# An antibody Fv against a CsbD-like domain-containing protein

Target (residues cited without a prefix): MNWDQVEGKWKEMSGNIKAKWGDLTDQELTELDGNREALEGKIQAKYGKTKEQAKQEVDDFLNGN

Starting Fv (heavy chain H: and light chain L:, each numbered sequentially): VH: EVQLQESGTELVKPGASVKISCKASGYTFTRYTMHWVKQRPEQGLEWIGYIYAKKGSTKYNEKFKVKATLTADQSSSTAYMQLNSLTSEDSAVYFCKRGIIAPDDIEYWGQGTTLTVSS VL: DIELTQSPSSLSASLGGKVTITCKASQDVRKELGWYQHKPGKGPRLLIHYTSRLQPGIPSRFRGSGSGRDYSFSISNLEGGDIATYYCLQDDPPYTFGGGTKLEIK

Folding the sequences together gives this model.
Amino acid sequence: MNWDQVEGKWKEMSGNIKAKWGDLTDQELTELDGNREALEGKIQAKYGKTKEQAKQEVDDFLNGN
Amino acid sequence: EVQLQESGTELVKPGASVKISCKASGYTFTRYTMHWVKQRPEQGLEWIGYIYAKKGSTKYNEKFKVKATLTADQSSSTAYMQLNSLTSEDSAVYFCKRGIIAPDDIEYWGQGTTLTVSS
Amino acid sequence: DIELTQSPSSLSASLGGKVTITCKASQDVRKELGWYQHKPGKGPRLLIHYTSRLQPGIPSRFRGSGSGRDYSFSISNLEGGDIATYYCLQDDPPYTFGGGTKLEIK
Repeated sequence: MNWDQVEGKWKEMSGNIKAKWGDLTDQELTELDGNREALEGKIQAKYGKTKEQAKQEVDDFLNGN
Repeated sequence: EVQLQESGTELVKPGASVKISCKASGYTFTRYTMHWVKQRPEQGLEWIGYIYAKKGSTKYNEKFKVKATLTADQSSSTAYMQLNSLTSEDSAVYFCKRGIIAPDDIEYWGQGTTLTVSS
Repeated sequence: DIELTQSPSSLSASLGGKVTITCKASQDVRKELGWYQHKPGKGPRLLIHYTSRLQPGIPSRFRGSGSGRDYSFSISNLEGGDIATYYCLQDDPPYTFGGGTKLEIK
């Protein structure tokens, strides 16, 4: 799966995103609205990850779905 | 350099509408949400809502859902907030603010637009 | 909606001193709390994001801490330029601000 597919069906994918990153709230997911860079920023902030770690986690999410 | 330039001070009559602008420059307008905040001396700061310019998607504080309408024009990199059915309760300073997307981003604010609703 | 109870509402301190402001949330905000400085005639300025993360260009004499519902903000080595109103903000939409703390320096 690639990010264009995730962005294009963001409402459907939000449940999978929240399952992977459970500290994200429904309201935060709504505001992200398919913005990959913003998702990576939330992962950095809420999980104490580096920019590279957050990018890798999103890449891994894409490969696992 | 990032700048958010708001429209000037407005003096309006009760019952009228006003449209406040926030011209963004120095960054890619579609990468960020634009937020609006109301400031009154006794009430402090209140979040009104945001717009994500890439998709035109909006979210409102329920208090302002009927009062405010947020729009954005990608071609001019300008966000707008329309306030309807103005009363004295709407007299305030209104700020636009660029949301951040990473923890080390700088958050930028407009200079504020003072709205006075005169009886 | 999450309420933020900010204390004190005002305070006065000496140059070079230290002040502490607290912010209590009506529910656990999971460290999603920021601190703003607001001076008359200017837009608010974000100082601290996610409880303790300093924004770029903000000196380390500004500090934030806390967890759950209970958060603190301090300013050490107070300077005249620190005269302002300070607000906490909980960072989970819908966003809510504390009532503010007016700091005066004598």

All structures and binding effects described here are computed predictions, and none has been measured.

## The heavy-chain loops and their neighbours

The first mutant is H:Arg31→Lys/H:Lys59→Arg. In CDR-H1, H:Arg31 forms a salt bridge with Glu37 and a backbone hydrogen bond to Asn35, while H:Lys59 in CDR-H2 hydrogen-bonds to Gln27. Predicted binding is essentially unchanged. The replacements keep these interactions, as suits an exchange of long, positive side chains. The starting sequence remains the working design, the best so far and the basis for the next mutant.

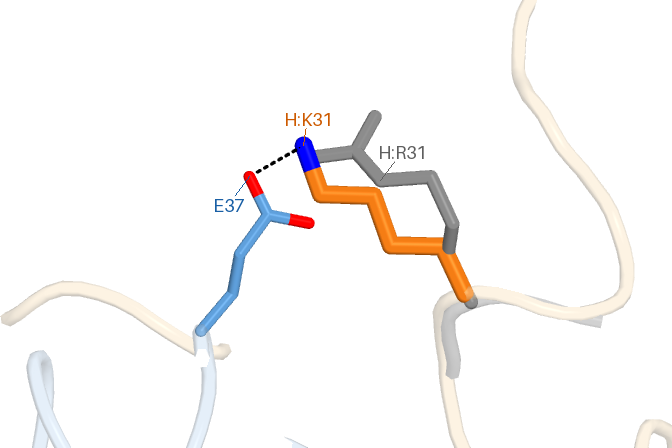
H:Arg31→Lys near Glu37, with the old side chain in gray, the new one in orange and the target in blue. Dashes in these pictures mark polar contacts in a single prediction; the discussion ignores those that don't recur across predictions.

H:Lys55→Gln alters a CDR-H2 lysine that lies against Glu7 and Asp33, forming a salt bridge and a backbone hydrogen bond with the latter. The modelled interaction gets much weaker, and the mutation is dropped. No reliable pose emerges, but losing a positive charge between acidic residues is a plausible cause in this background.

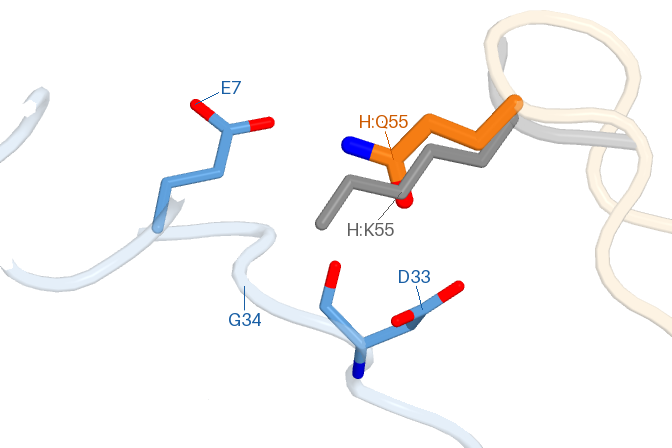
H:Lys55→Gln overlaid on the earlier pose, with Glu7, Asp33 and Gly34.

The same mutation returns in H:Lys55→Gln/H:Ile101→Leu/H:Ala102→Gly/L:Pro93→Leu. In CDR-H3, H:Ile101 rests on Glu37 and Ala38 and H:Ala102 grazes Gly41; in CDR-L3, L:Pro93 meets Gln27. Predicted binding is improved, and this becomes the working design.

H:Gln55 now hydrogen-bonds to Glu7 and lies against Asp33, and L:Leu93 makes a backbone hydrogen bond to Gln27. The CDR-H3 replacements keep their partners, although the light chain loses some contact with Thr25 and Lys46. No single mutation can be credited, but the effect of H:Gln55 evidently depends on the surrounding sequence.

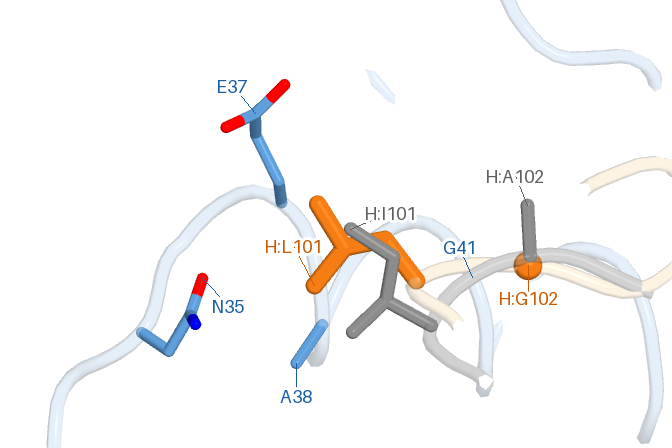
H:Ile101→Leu/H:Ala102→Gly beside Glu37, Ala38 and Gly41.

H:Arg31→Ser/H:Leu101→Thr/H:Pro103→Tyr/L:Leu93→Glu changes the residues holding Asn35, Glu37, Ala38 and Gln27, along with the proline that sits against Gly41 and Gln44. Predicted binding is far weaker, with no trustworthy placement of the Fv. Serine cannot form the salt bridge, and tyrosine may crowd the helix, but these effects cannot be separated from the others.

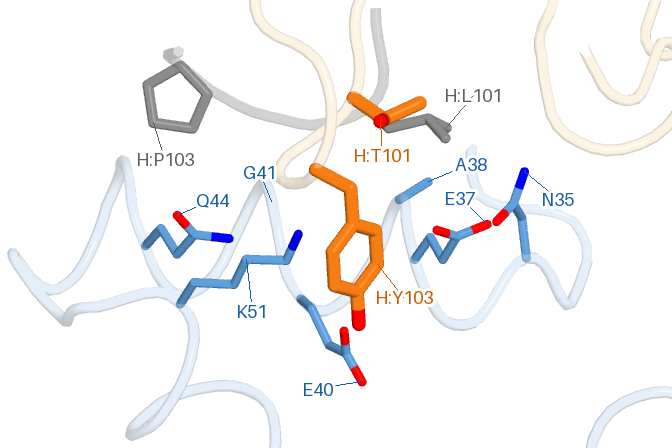
H:Leu101→Thr/H:Pro103→Tyr overlaid on the earlier pose, with Glu37, Ala38, Gly41 and Gln44.

In L:Tyr50→Thr/L:Leu93→Val, the CDR-L2 tyrosine only brushes Ala45 beforehand, and the leucine has its backbone bond to Gln27. Predicted binding is sharply reduced, and the pose becomes uncertain. Both replacements are shorter and branch near the backbone, which could alter packing, though the modest original contacts hardly explain so large a loss.

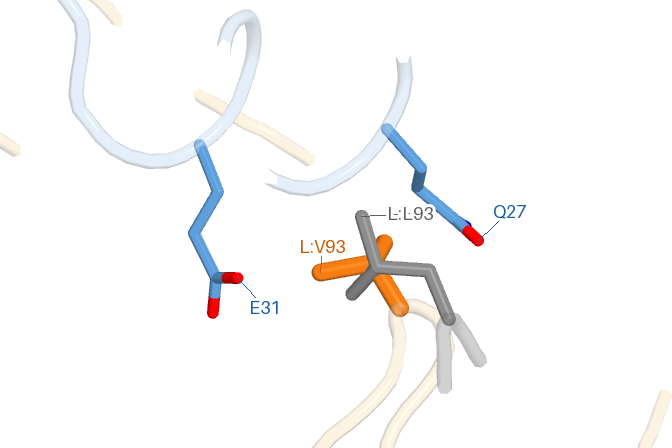
L:Leu93→Val near Gln27 and Glu31.

## Around Glu31, Glu37 and Lys46

H:Thr33→His/L:Glu32→Ser pairs a CDR-H1 residue that has no consistent target contact with a CDR-L1 glutamate that forms a salt bridge to Lys46 but also lies near the negative Glu28. The modelled interaction gets much stronger, and both mutations enter the working design.

H:His33 lies against Glu31 and hydrogen-bonds to its backbone, while L:Ser32 only skims Glu28 and Lys46. Elsewhere, L:Tyr50 gains contact with Lys46, L:Asp92 recovers its hydrogen bond to Thr25, and H:Pro103 loses contact with Gly41. The histidine probably fills unused space, and relieving repulsion from Glu28 may repay the lost salt bridge. Their separate contributions are unknown.

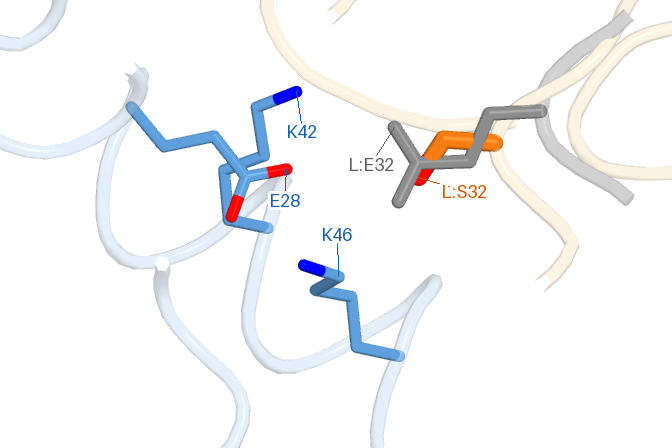
L:Glu32→Ser with Glu28, Lys42 and Lys46.

H:Arg31→Leu puts a hydrocarbon side chain in place of the arginine that binds Glu37 and Asn35. On its own, this leaves predicted binding much weaker. The Fv adopts a different pose, with the leucine against Glu12. Since lysine was tolerated here, a positive charge facing Glu37 probably helps fix the orientation.

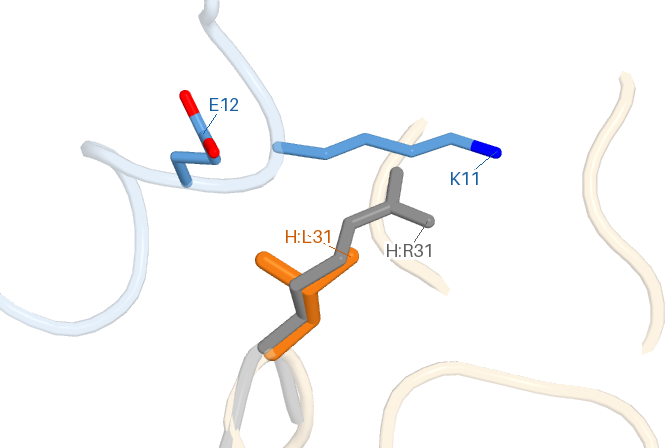
H:Arg31→Leu near Lys11 and Glu12, with the earlier binder overlaid on the new pose.

L:Tyr50→Arg/L:Tyr95→Asp replaces the ring lying over Ala45 and Lys46 and the CDR-L3 ring that touches and hydrogen-bonds to Glu31. Predicted binding is greatly reduced. The arginine still touches Ala45 and bonds to its backbone, but the aspartate has no lasting partner. L:Asp92 lets go of Thr25, while H:Lys54 gains packing against Glu7. Each new charge matches that of a nearby target residue, Lys46 or Glu31, so repulsion may compound the loss of the rings.

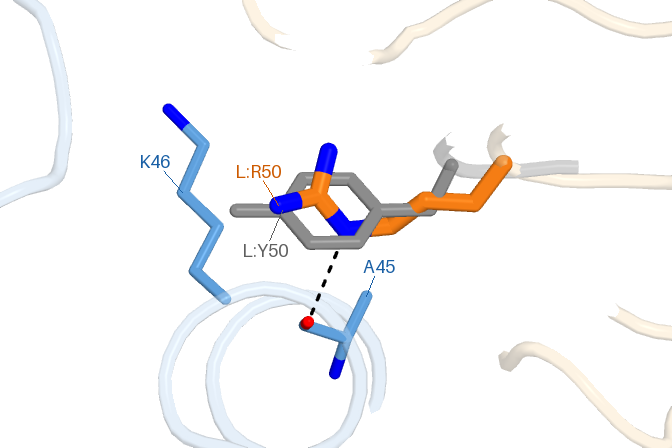
L:Tyr50→Arg beside Ala45 and Lys46.

## Across CDR-H1, CDR-H2 and CDR-H3

H:His33→Ile/H:Gln55→Lys/H:Ser57→Val/H:Leu101→Thr involves the histidine at Glu31, the glutamine at Glu7 and Asp33, a serine hydrogen-bonded to Asp33, and the leucine at Glu37 and Ala38. The modelled interaction gets far weaker. The pose shifts, bringing H:Ile33 to Lys18 and H:Thr101 to Lys11, with only faint contacts from the other replacements. Isoleucine and valine side chains cannot hydrogen-bond, which may help explain why the original site is abandoned.

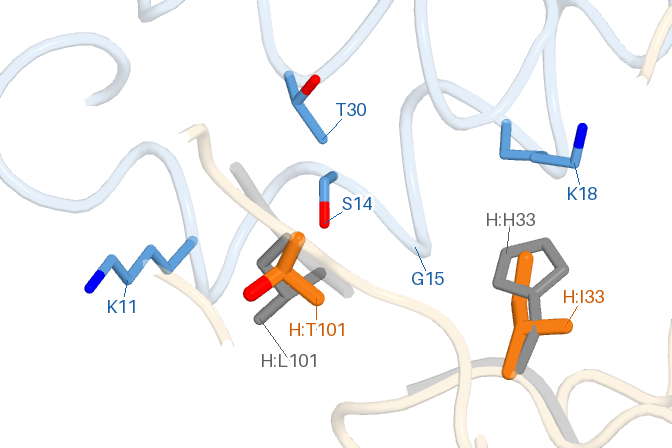
H:Leu101→Thr/H:His33→Ile near Lys11 and Lys18, with the earlier binder overlaid on the new pose.

H:His33→Asp/H:Gly102→Ala swaps the histidine at Glu31 for an acid and restores a methyl group where the glycine grazes Gly41. Predicted binding is much weaker. In another altered pose, the aspartate forms a salt bridge with Lys18 but lies near Asp26, and the alanine makes only glancing contacts. An acid is probably a poor neighbour for Glu31, though the alanine may contribute too.

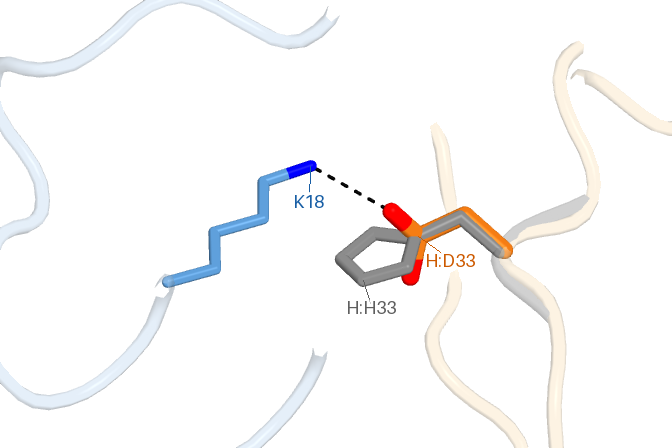
H:His33→Asp near Lys18, with the earlier binder overlaid on the new pose.

With H:Leu101→Phe, an aromatic ring replaces the side chain covering Glu37 and Ala38. Predicted binding is reduced. The ring retains only Ala38; H:His33 loses packing against Glu31 and L:Asp92 against Thr25, although H:Lys54 gains some against Glu7. Leucine and isoleucine both cover this patch, so the larger, flatter ring probably fits less well and disturbs distant contacts.

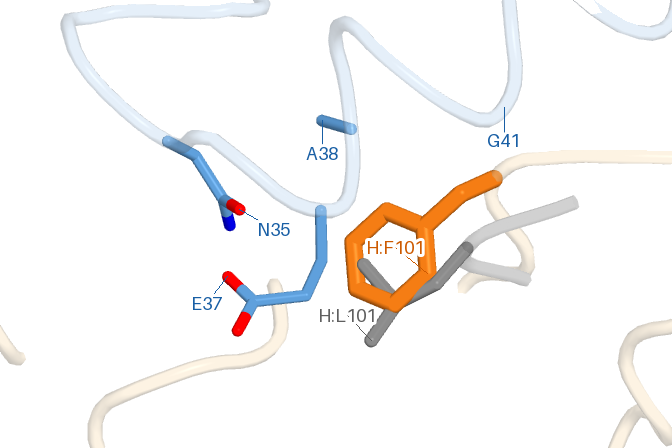
H:Leu101→Phe with Asn35, Glu37, Ala38 and Gly41.

## The tyrosines and the interface rim

H:Tyr50→His/L:Arg30→Gln/L:Tyr50→Met/L:Tyr95→Arg removes the rings at Glu31 (H:Tyr50 and L:Tyr95), the ring over Ala45 and Lys46, and an arginine in slight contact with Thr25. The modelled interaction gets much weaker, and no dependable pose is found. A positive residue might seem a natural partner for Glu31, but here it apparently cannot offset the other changes.

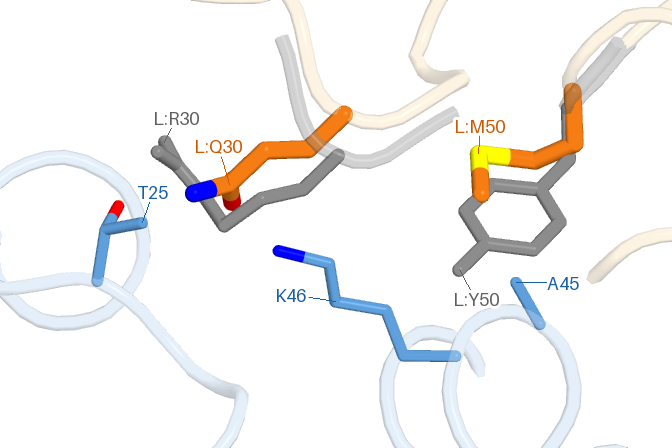
L:Tyr50→Met/L:Arg30→Gln near Thr25, Ala45 and Lys46.

Next comes H:Tyr50→Asp/H:Tyr52→Arg/L:Arg30→Lys/L:Leu93→Asn. H:Tyr50 meets Glu31, and H:Tyr52 lies along the target's Asp33–Asn35 loop, hydrogen-bonding to Asn35. L:Arg30 skims Thr25, and L:Leu93 now covers Gln27 and Glu31. Predicted binding is heavily reduced, and the complex cannot be placed with confidence. Lost packing and an acid beside Glu31 are both plausible causes.

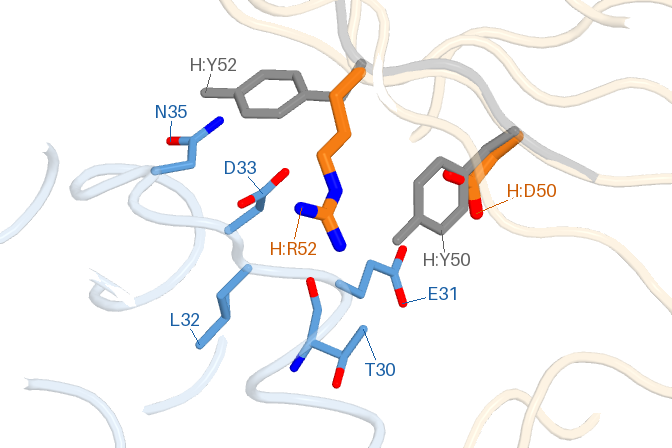
H:Tyr52→Arg/H:Tyr50→Asp overlaid on the earlier pose, with Glu31, Asp33 and Asn35.

H:Lys59→Ser shortens a lysine that by now only brushes Gln27. Predicted binding is stronger, and the serine joins the working design. It makes no steady contact itself, but H:Pro103 regains its contact with Gly41. Removing a long, little-used side chain may let the Fv settle better, which would fit the lack of benefit from arginine earlier. The local contacts alone do not explain the gain.

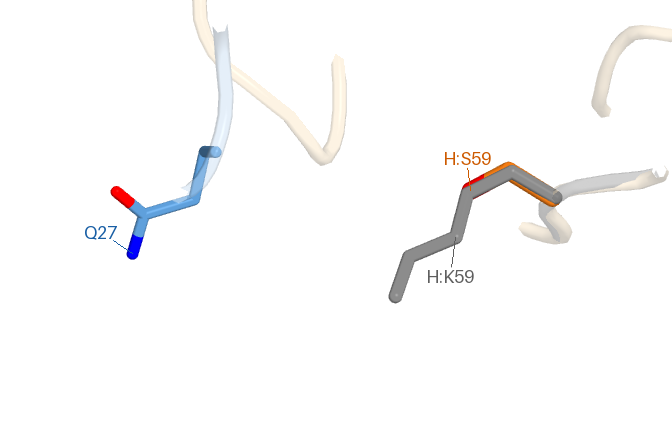
H:Lys59→Ser near Gln27.

L:Arg30→Glu/L:Gln55→Leu/L:Asp91→Glu/L:Leu93→Pro is confined to the light chain. L:Arg30 touches Thr25 but sits near the positive Lys46, L:Gln55 has no regular partner, L:Asp91 grazes Glu31, and L:Leu93 covers Gln27 and Glu31. Predicted binding is about the same, so the working design stays.

The proline keeps the leucine's contacts, L:Glu91 skims Lys42, and L:Glu30 and L:Leu55 have no steady partners. H:Asp104 gains a hydrogen bond to Gln44. These positions appear tolerant, although gains and losses could be cancelling.

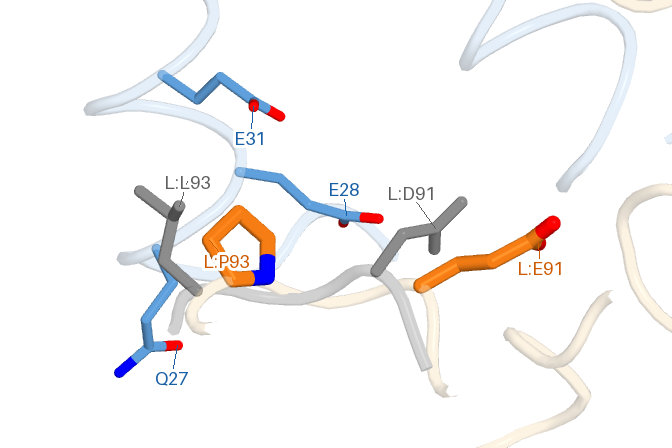
L:Leu93→Pro/L:Asp91→Glu with Gln27, Glu28 and Glu31.

## The Glu31–Asn35 segment

H:Tyr52→Val/H:Ser57→Ala removes the ring along Asp33 and Asn35, together with the hydroxyl groups that bond to those residues. The modelled interaction gets far weaker, leaving no credible pose. Small nonpolar side chains probably leave this polar loop without suitable partners.

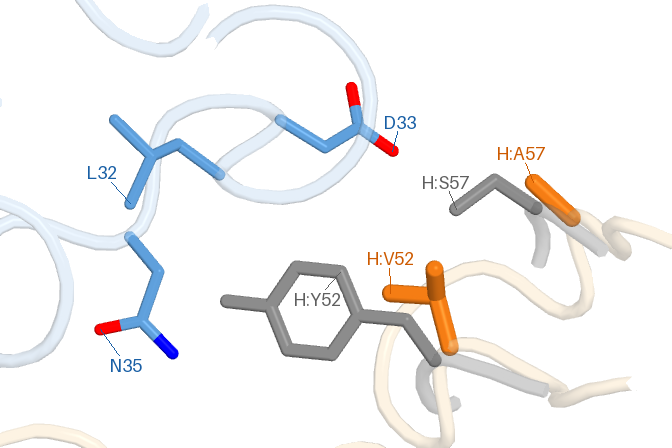
H:Tyr52→Val/H:Ser57→Ala overlaid on the earlier pose, with Leu32, Asp33 and Asn35.

H:Tyr52→Arg/H:Gly102→Asp/L:Ser32→Gly/L:Tyr95→Lys changes the tyrosines bonded to Asn35 and Glu31, plus small residues lightly touching Gly41, Glu28 and Lys46. Predicted binding is much reduced, and the pose is again unresolved. Positive charges seem not to substitute for these rings, although the new aspartate may also crowd Gly41.

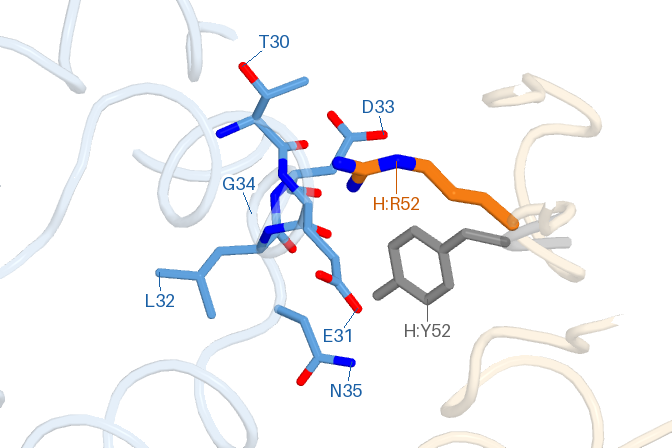
H:Tyr52→Arg overlaid on the earlier pose, with Glu31, Asp33 and Asn35.

H:His33→Tyr/H:Leu101→Ile enlarges the ring at Glu31 and returns the original residue to the Glu37–Ala38 patch. Predicted binding is weaker. Yet the tyrosine keeps the Glu31 contacts and adds hydrogen bonds to Asn35 and the Leu32 backbone, while the isoleucine keeps the leucine's partners. The contacts do not explain the decline, and either mutation could be responsible: extra hydrogen bonds need not make a better design.

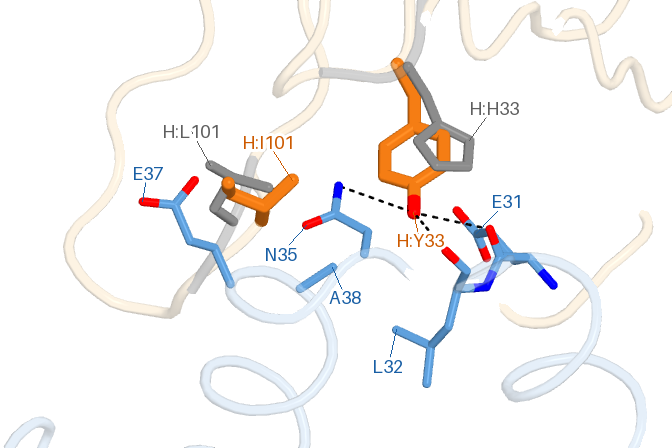
H:His33→Tyr/H:Leu101→Ile with Glu31, Leu32, Asn35, Glu37 and Ala38.

## What the target asks of a binder

The best design overall carries H:Thr33→His/H:Lys55→Gln/H:Lys59→Ser/H:Ile101→Leu/H:Ala102→Gly/L:Glu32→Ser/L:Pro93→Leu. Its predicted binding is far stronger than that of the starting Fv, and its interface is modelled with confidence.

Final Fv: VH: EVQLQESGTELVKPGASVKISCKASGYTFTRYHMHWVKQRPEQGLEWIGYIYAKQGSTSYNEKFKVKATLTADQSSSTAYMQLNSLTSEDSAVYFCKRGILGPDDIEYWGQGTTLTVSS VL: DIELTQSPSSLSASLGGKVTITCKASQDVRKSLGWYQHKPGKGPRLLIHYTSRLQPGIPSRFRGSGSGRDYSFSISNLEGGDIATYYCLQDDLPYTFGGGTKLEIK

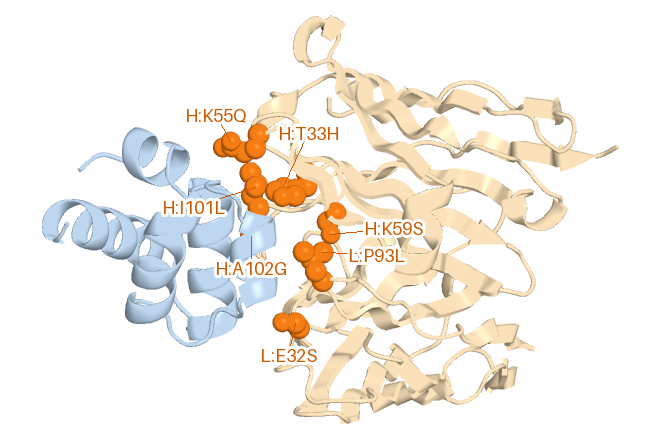
The final complex, with the target in pale blue, the binder in pale orange and side chains that differ from the start as orange spheres.

The predictions favor surrounding Glu31 with rings: H:His33 bonding to its backbone, H:Tyr50 alongside, and L:Tyr95 supplying a hydrogen bond. The Asp33–Asn35 loop suits the hydroxyl-bearing H:Tyr52 and H:Ser57. Glu37 calls for a long positive side chain at H:31, and Glu7 pairs with H:Lys54 and, in this background, H:Gln55.

Along the helix from Glu37 to Lys46, the models favor aliphatic H:Leu101, compact H:Gly102 and H:Pro103, and the ring of L:Tyr50. Around the rim, they favor serine at H:59 and L:32 and leucine or proline at L:93, with L:Asp92 bonding to Thr25.

The predictions argue against leucine at H:31, phenylalanine at H:101, acids facing Glu31, and trading the interface tyrosines for charged or small residues. Those last two cautions rest on combined mutations, so they say more about the patches than about any single position.